The target is a histidine-containing phosphotransfer protein from the grass family, Poaceae.

Target sequence: MDAANQLTALLNNMFATGLLDEQFQQLQMLQDPSAPDFVSEVVTLFCQDGERIIGELAKLLEKPTVDFDRVDAFVHQLKGSSASVGAQKVKNTCVQFREVCQLKSRDGCLKTLDLVRTEFYDLRGKFQTMLQLEKHIQGFK

Starting binder sequence: PSRRKLRELAEELLEVIREEGNEDLELYGEEVREIILESESIEEVERRARDMIRRANGAPGLYFKLVEILYRIKVFWIENQ

Modelled complex:
Amino acid sequence: MDAANQLTALLNNMFATGLLDEQFQQLQMLQDPSAPDFVSEVVTLFCQDGERIIGELAKLLEKPTVDFDRVDAFVHQLKGSSASVGAQKVKNTCVQFREVCQLKSRDGCLKTLDLVRTEFYDLRGKFQTMLQLEKHIQGFK
Amino acid sequence: PSRRKLRELAEELLEVIREEGNEDLELYGEEVREIILESESIEEVERRARDMIRRANGAPGLYFKLVEILYRIKVFWIENQ
């Protein structure tokens, strides 16, 4: 089975399980032969930024007094980037996260952080596989 | 899309940019307007917007807001062919 078939199967699974939504297809449509690395660039930055944000959220929620305004600001950023790349599950969990943050519920935020971390790292792993398969298709080793 | 509709889109997106309250994003407002009003095709819009977005690569929050703006332009174009 070649890399092109593996990439197709991976993406179909990500759509079928709701990890990605149709906004990711819109991102793919912004890539053409004149801009062959655009999806790779966007996805790479999303993963780097999402990892940073999740780390910052963990630090904020560890403190004896939680700054919920700063927590909300980081969750808003992650929600925005997730919507932009079509990361449906992460985006939806960010909506829940903002709700419990508005209630100033430390426990609610901690539970939702655990969920978004799980969903984000599942997505990140699949994106990493996607990028590796794309490199093989382009002939990079 | 008609020039009238493109001017309406530009005004709406500039207002969205101002409502975000992000000083760095506001610096891109005129460039967004120029891309919408000066481009002759959706392909030119997308190319110019990608170039604009890439310049924000060092500021992820700004970067993704600009990507969202490009999607709004694209949806508008599809809906107003």

Every structure and outcome here reflects a computed prediction of the interface, not a laboratory measurement.

Trial 1 changes R to N at position 54, in the binder's third helix, and predicted binding is far weaker than for the starting design, which serves as the reference. R54 forms a salt bridge with target E41. Asparagine is shorter and uncharged, and the variant cannot be placed on the target with confidence, plausibly because that bridge is lost. R54 stays.

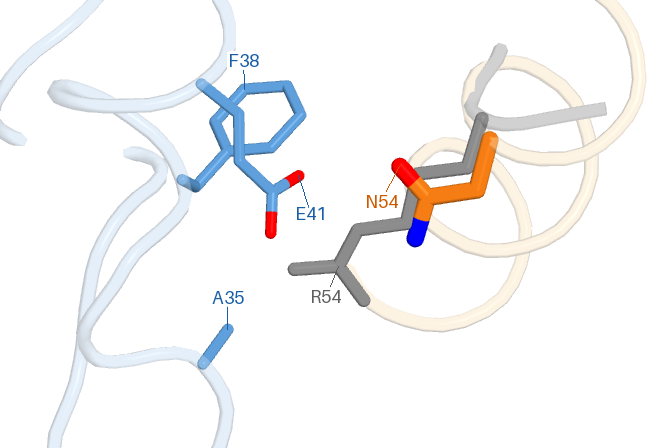
R to N at position 54, overlaid on the reference pose, with the old side chain gray, the new one orange and target A35, F38 and E41 blue. These views use one predicted model apiece and draw its polar contacts as dashes; the discussion ignores those that don't recur across predictions.

Trial 2 changes K to N at position 74, in the fourth helix, and predicted binding is far stronger. The lysine only grazes target Q26, M29 and L30. The asparagine rests against L30, and binder E68 gains contact with target S84. A shorter, neutral side chain may fit more easily beside the nonpolar M29 and L30. This variant becomes the reference.

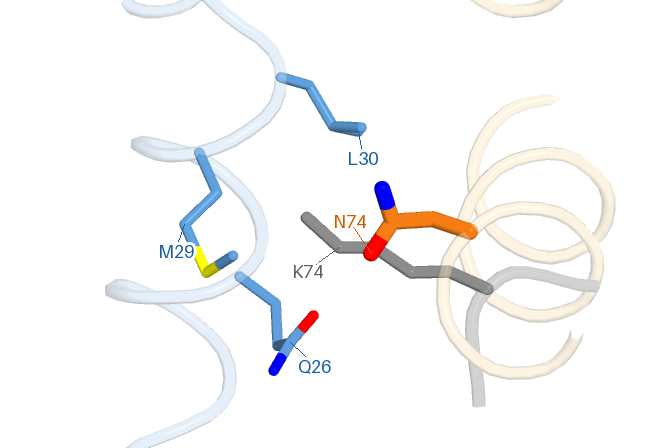
K to N at position 74, with target Q26, M29 and L30.

In trial 3, R to G at position 54 makes predicted binding much weaker. Glycine has no side chain to reach target E41, and it also tends to destabilize helices. No reliable pose emerges. Since asparagine fares similarly, the missing salt bridge is the simplest shared explanation, and the reference keeps R54.

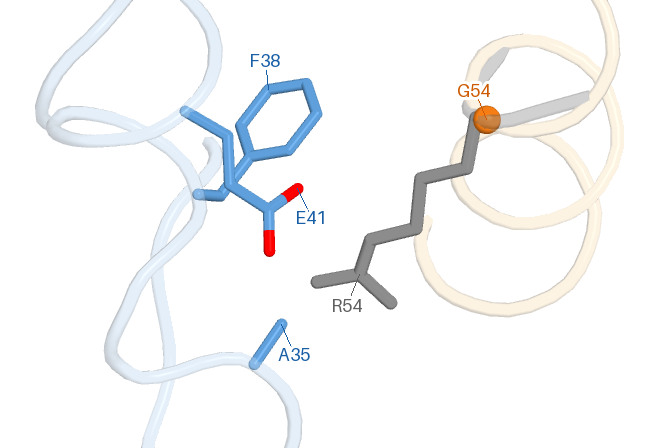
R to G at position 54, overlaid on the reference pose, with target A35, F38 and E41.

Trial 4, V to T at position 75 in the fourth helix, leaves predicted binding about the same. Valine makes only marginal contact with target Q26, whereas the similarly sized threonine hydrogen bonds to it. Such a bond may gain little because both partners could otherwise bond to water. The change is not kept.

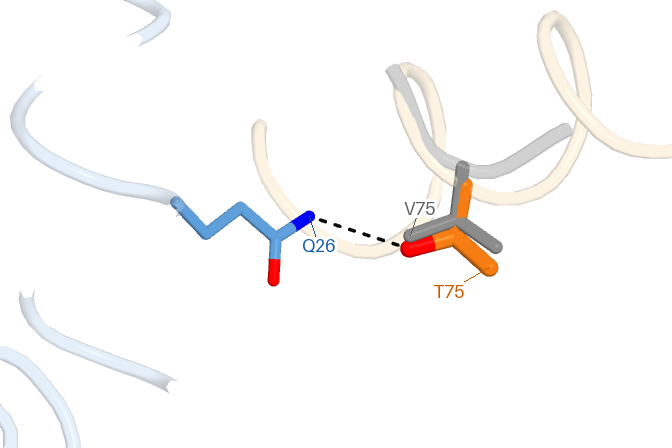
V to T at position 75, with target Q26.

Trial 5 changes F to T at position 64, in the fourth helix. Predicted binding is far weaker. The phenylalanine ring lies against target L45, F46, S81 and S84. With threonine, the binder takes a different pose, in which T64 touches and hydrogen bonds to target E41. A small polar residue probably cannot fill the space that holds the ring, and the new bond belongs to a less favorable arrangement. F64 stays.

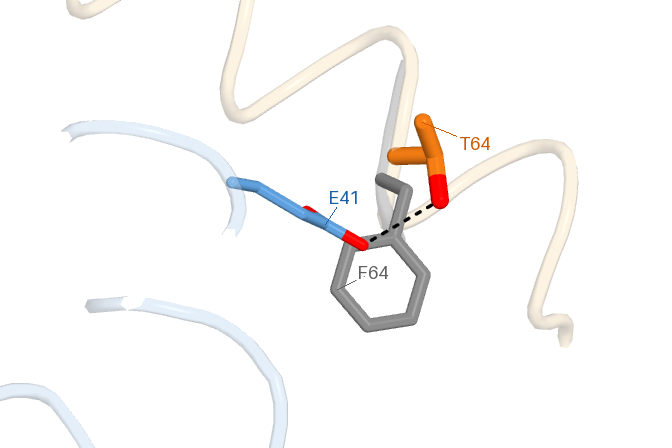
F to T at position 64, with the old binder overlaid on the new pose beside target E41.

With Y to R at position 71, also in the fourth helix, trial 6 leaves predicted binding essentially unchanged. Tyrosine contacts target Q23, Q26, L27, L30 and S84, and hydrogen bonds to the S84 backbone. Arginine keeps that bond and the packing against Q23, Q26 and L27, and adds hydrogen bonds to both glutamines. Elsewhere, binder F64, V67 and V75 gain packing, while P60 loses some and R50 and E68 lose hydrogen bonds to target S34 and S84, respectively. Gains and losses seem to cancel, and the reference stands.

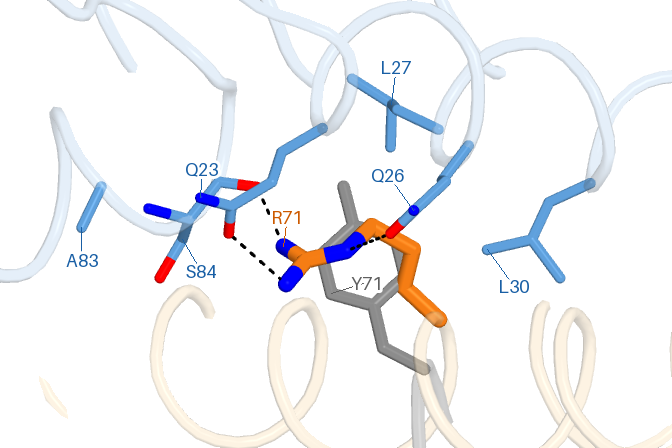
Y to R at position 71, with target Q23, Q26, L27, L30 and S84.

Trial 7 changes R to W at position 50, in the third helix, and gives much weaker predicted binding. R50 is closely engaged with a target loop and its flanks: it forms a salt bridge with D32, hydrogen bonds to S34 and the L30 backbone, and lies against A35 and F38. The rigid, uncharged tryptophan is unlikely to reproduce this network, and the variant has no dependable pose. R50 is retained.

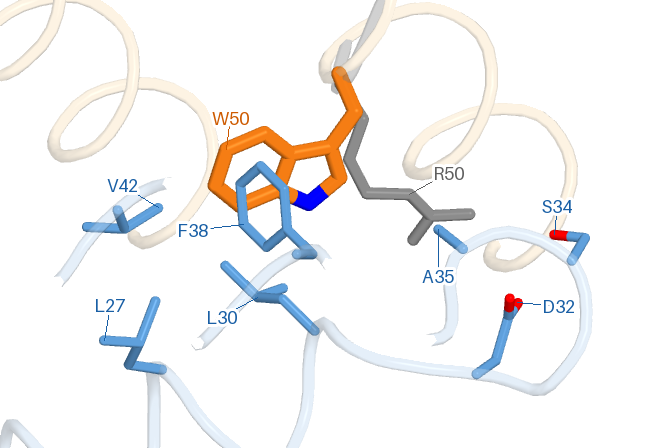
R to W at position 50, overlaid on the reference pose, with target L30, D32, S34, A35 and F38.

In trial 8, E to K at position 46, in the third helix, makes predicted binding stronger. Both side chains rest against target L30, but lysine also donates a hydrogen bond to the backbone of target M29, which a charged glutamate cannot do. Removing a negative charge near target D32 may help as well. The new reference carries K46 and N74.

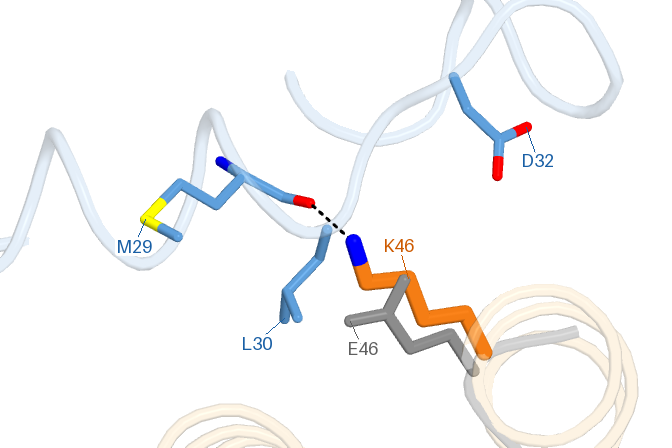
E to K at position 46, with target M29, L30 and D32.

Trial 9 combines K to Y at position 46, E to K at position 68 and L to E at position 70. Predicted binding is far weaker. In the reference, K46 bonds to the target's M29 backbone, while on the fourth helix E68 hydrogen bonds to target S84 and L70 lies against target L30. The variant's placement is too uncertain to assign new contacts. A charge beside the nonpolar L30 could be costly, but no single change can be blamed, and none is kept.

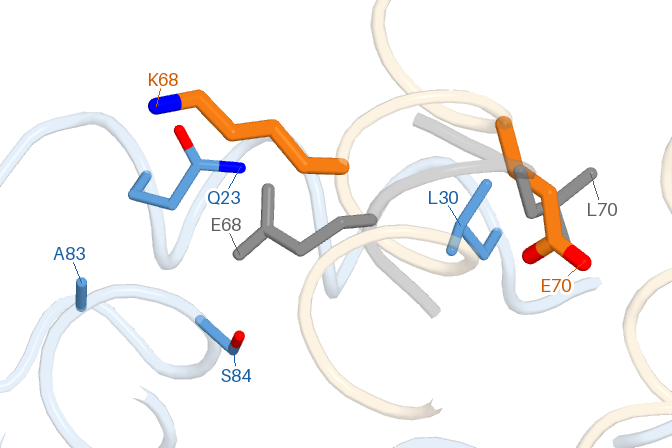
E to K at position 68 and L to E at position 70, overlaid on the reference pose, with target Q23, L30, A83 and S84.

Trial 10 changes N to H at position 57, in the loop between the third and fourth helices, and predicted binding holds about level. Asparagine just brushes target L45, and the larger histidine ring settles against it. The closer contact appears to add little, so the reference is unchanged.

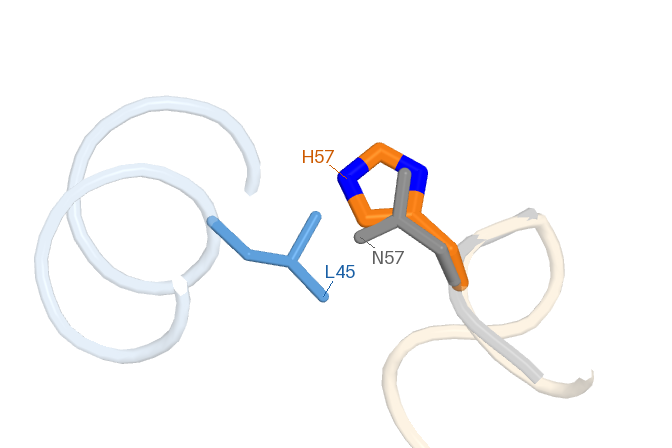
N to H at position 57, with target L45.

Trial 11 brings together R to N at position 50, R to W at position 54 and E to T at position 68, and predicted binding is much weaker. These replace the side chains that form salt bridges with target D32 and E41 and a hydrogen bond with target S84. No trustworthy pose results. The outcome agrees with the earlier single changes at the arginines, although the individual effects cannot be separated here. The variant is set aside.

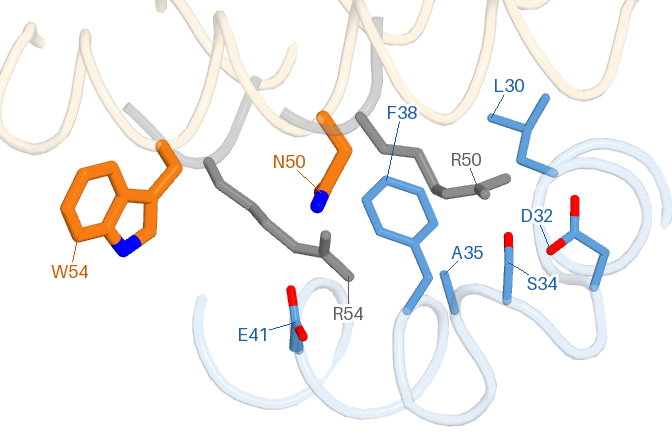
R to N at position 50 and R to W at position 54, overlaid on the reference pose, with target D32, S34, F38 and E41.

Trial 12 combines N to A at position 57, L to S at position 70 and Y to T at position 71. Predicted binding is stronger. A57, like the asparagine, hardly reaches target L45, and S70 gives up most of the leucine's contact with target L30. T71 loses the tyrosine's contacts with target L27 and S84, but stays against Q26 and L30 and hydrogen bonds to Q23.

Other contacts shift too. Binder F64 gains a backbone hydrogen bond to target S84 and trades contact with V42 for V85, and binder N74 now bonds to the target's M29 backbone. Binder P60 leaves target L45, and E68 loses its bond to S84. Smaller side chains may let the fourth helix seat differently, though the credit belongs to the set. All three changes enter the reference.

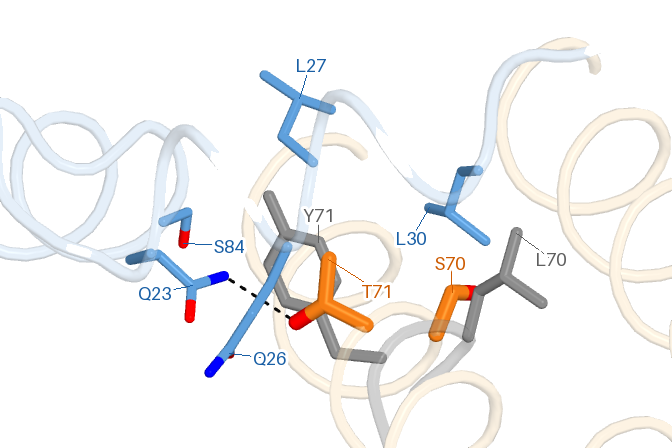
Y to T at position 71 and L to S at position 70, with target Q23, Q26, L27, L30 and S84.

In trial 13, F to W at position 64, S to V at position 70 and N to Y at position 74 together make predicted binding weaker. W64 keeps most of the phenylalanine's contacts, reaching target V42 instead of V85, and V70 still only skims target L30. Y74 lies against target M29 and L30 but lacks the backbone hydrogen bond. Binder Y63, T71 and I78 all lose some packing, which suggests that the added bulk disturbs the fit, though the responsible change is not isolated. The reference stands.

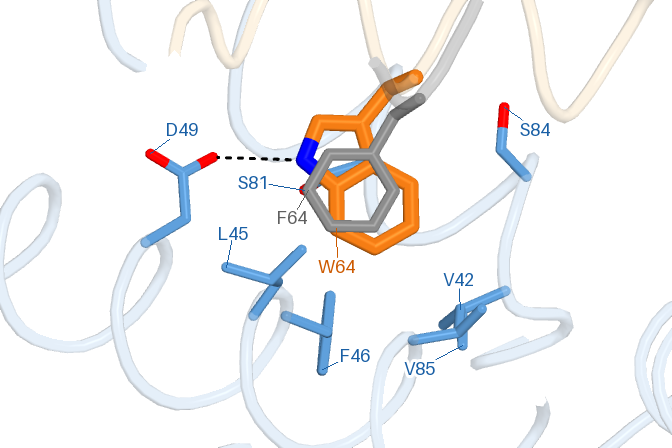
F to W at position 64, with target V42, L45, F46, S81, S84 and V85.

Trial 14 changes E to I at position 68, with no appreciable effect on predicted binding. In this reference the glutamate is only loosely in touch with target Q23 and S84. Isoleucine sits more snugly against S84, but a nonpolar contact with a small polar residue probably offers little. E68 stays.

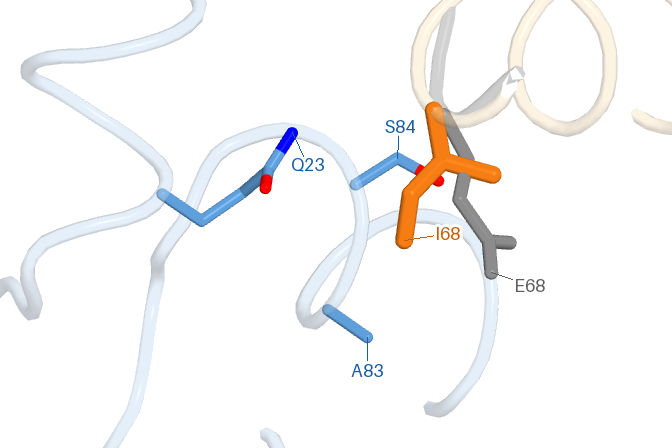
E to I at position 68, with target Q23, A83 and S84.

After N to Q at position 74 in trial 15, predicted binding is about the same. Asparagine bonds to the target's M29 backbone. The longer glutamine instead bonds to the backbone at target Q26 and L30 and to the Q26 side chain, while resting against M29 and L30. Binder T71 also gains packing with target Q23. The contacts alone do not explain why this richer network brings no gain. N74 is retained.

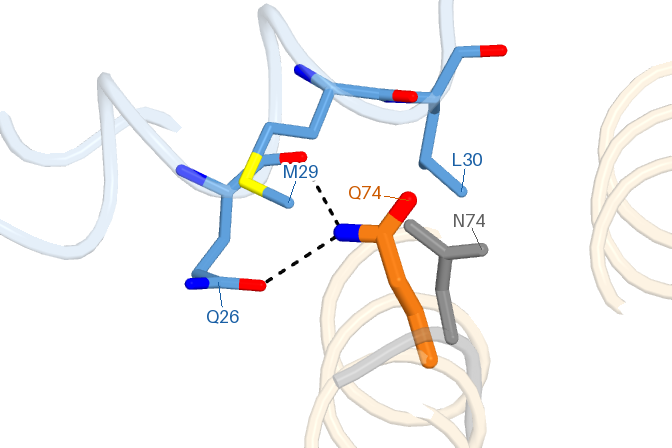
N to Q at position 74, with target Q26, M29 and L30.

Trial 16 combines K to A at position 46, A to R at position 57 and V to T at position 75, and predicted binding is comparable to that of the reference. A46 exchanges the bond to the target's M29 backbone for contact with L30. R57 only grazes target E41 and L45, and T75 lies against target Q26 as valine does. The gain in trial 8 may therefore owe something to removing glutamate, although effects within this set could offset each other. None of these changes is kept.

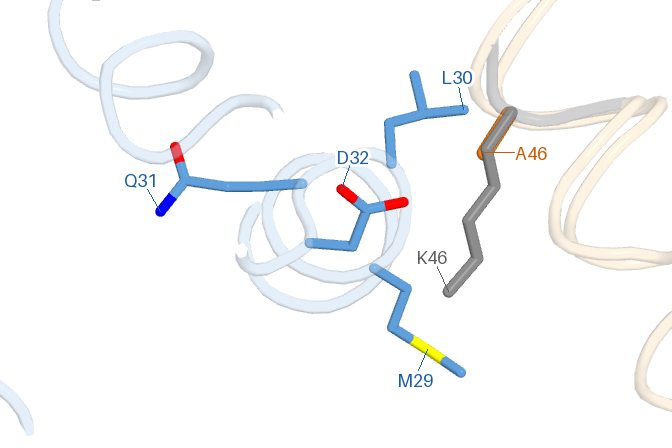
K to A at position 46, with target M29, L30, Q31 and D32.

The best design of the series is the variant from trial 12. It differs from the start by K46, A57, S70, T71 and N74, its predicted binding is far stronger, and its interface is modelled with confidence.

Final binder sequence: PSRRKLRELAEELLEVIREEGNEDLELYGEEVREIILESESIEEVKRRARDMIRRAAGAPGLYFKLVEISTRINVFWIENQ

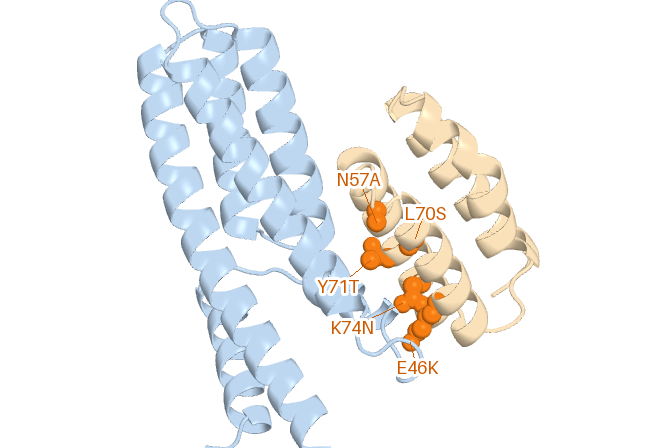
The whole final complex, with the target pale blue, the binder pale orange and the side chains that differ from the start as orange spheres.

Against this target, the predictions favor a binder anchored by both charge and nonpolar packing. On the third helix, they favor arginine at position 50, facing the target loop around D32 and S34, and at position 54, facing target E41. On the fourth helix, they favor phenylalanine at position 64, against target L45, F46, S81, S84 and V85. Binder I53, P60, Y63 and I78 add packing in the model, but no trial varies them.

Along the target helix from Q23 to L30, the predictions favor modest, neutral polar side chains: asparagine or glutamine at position 74, and serine and threonine at positions 70 and 71, a pair tested only together with A57. Lysine is preferred to glutamate at position 46, while positions 57, 68 and 75 tolerate the single changes tried. The predictions argue against replacing either anchoring arginine or putting a small polar residue at position 64. Less certainly, because the changes come in groups, they argue against a negative charge at position 70 and added bulk at positions 64 and 74 together. An extra hydrogen bond or a closer contact does not by itself make predicted binding stronger.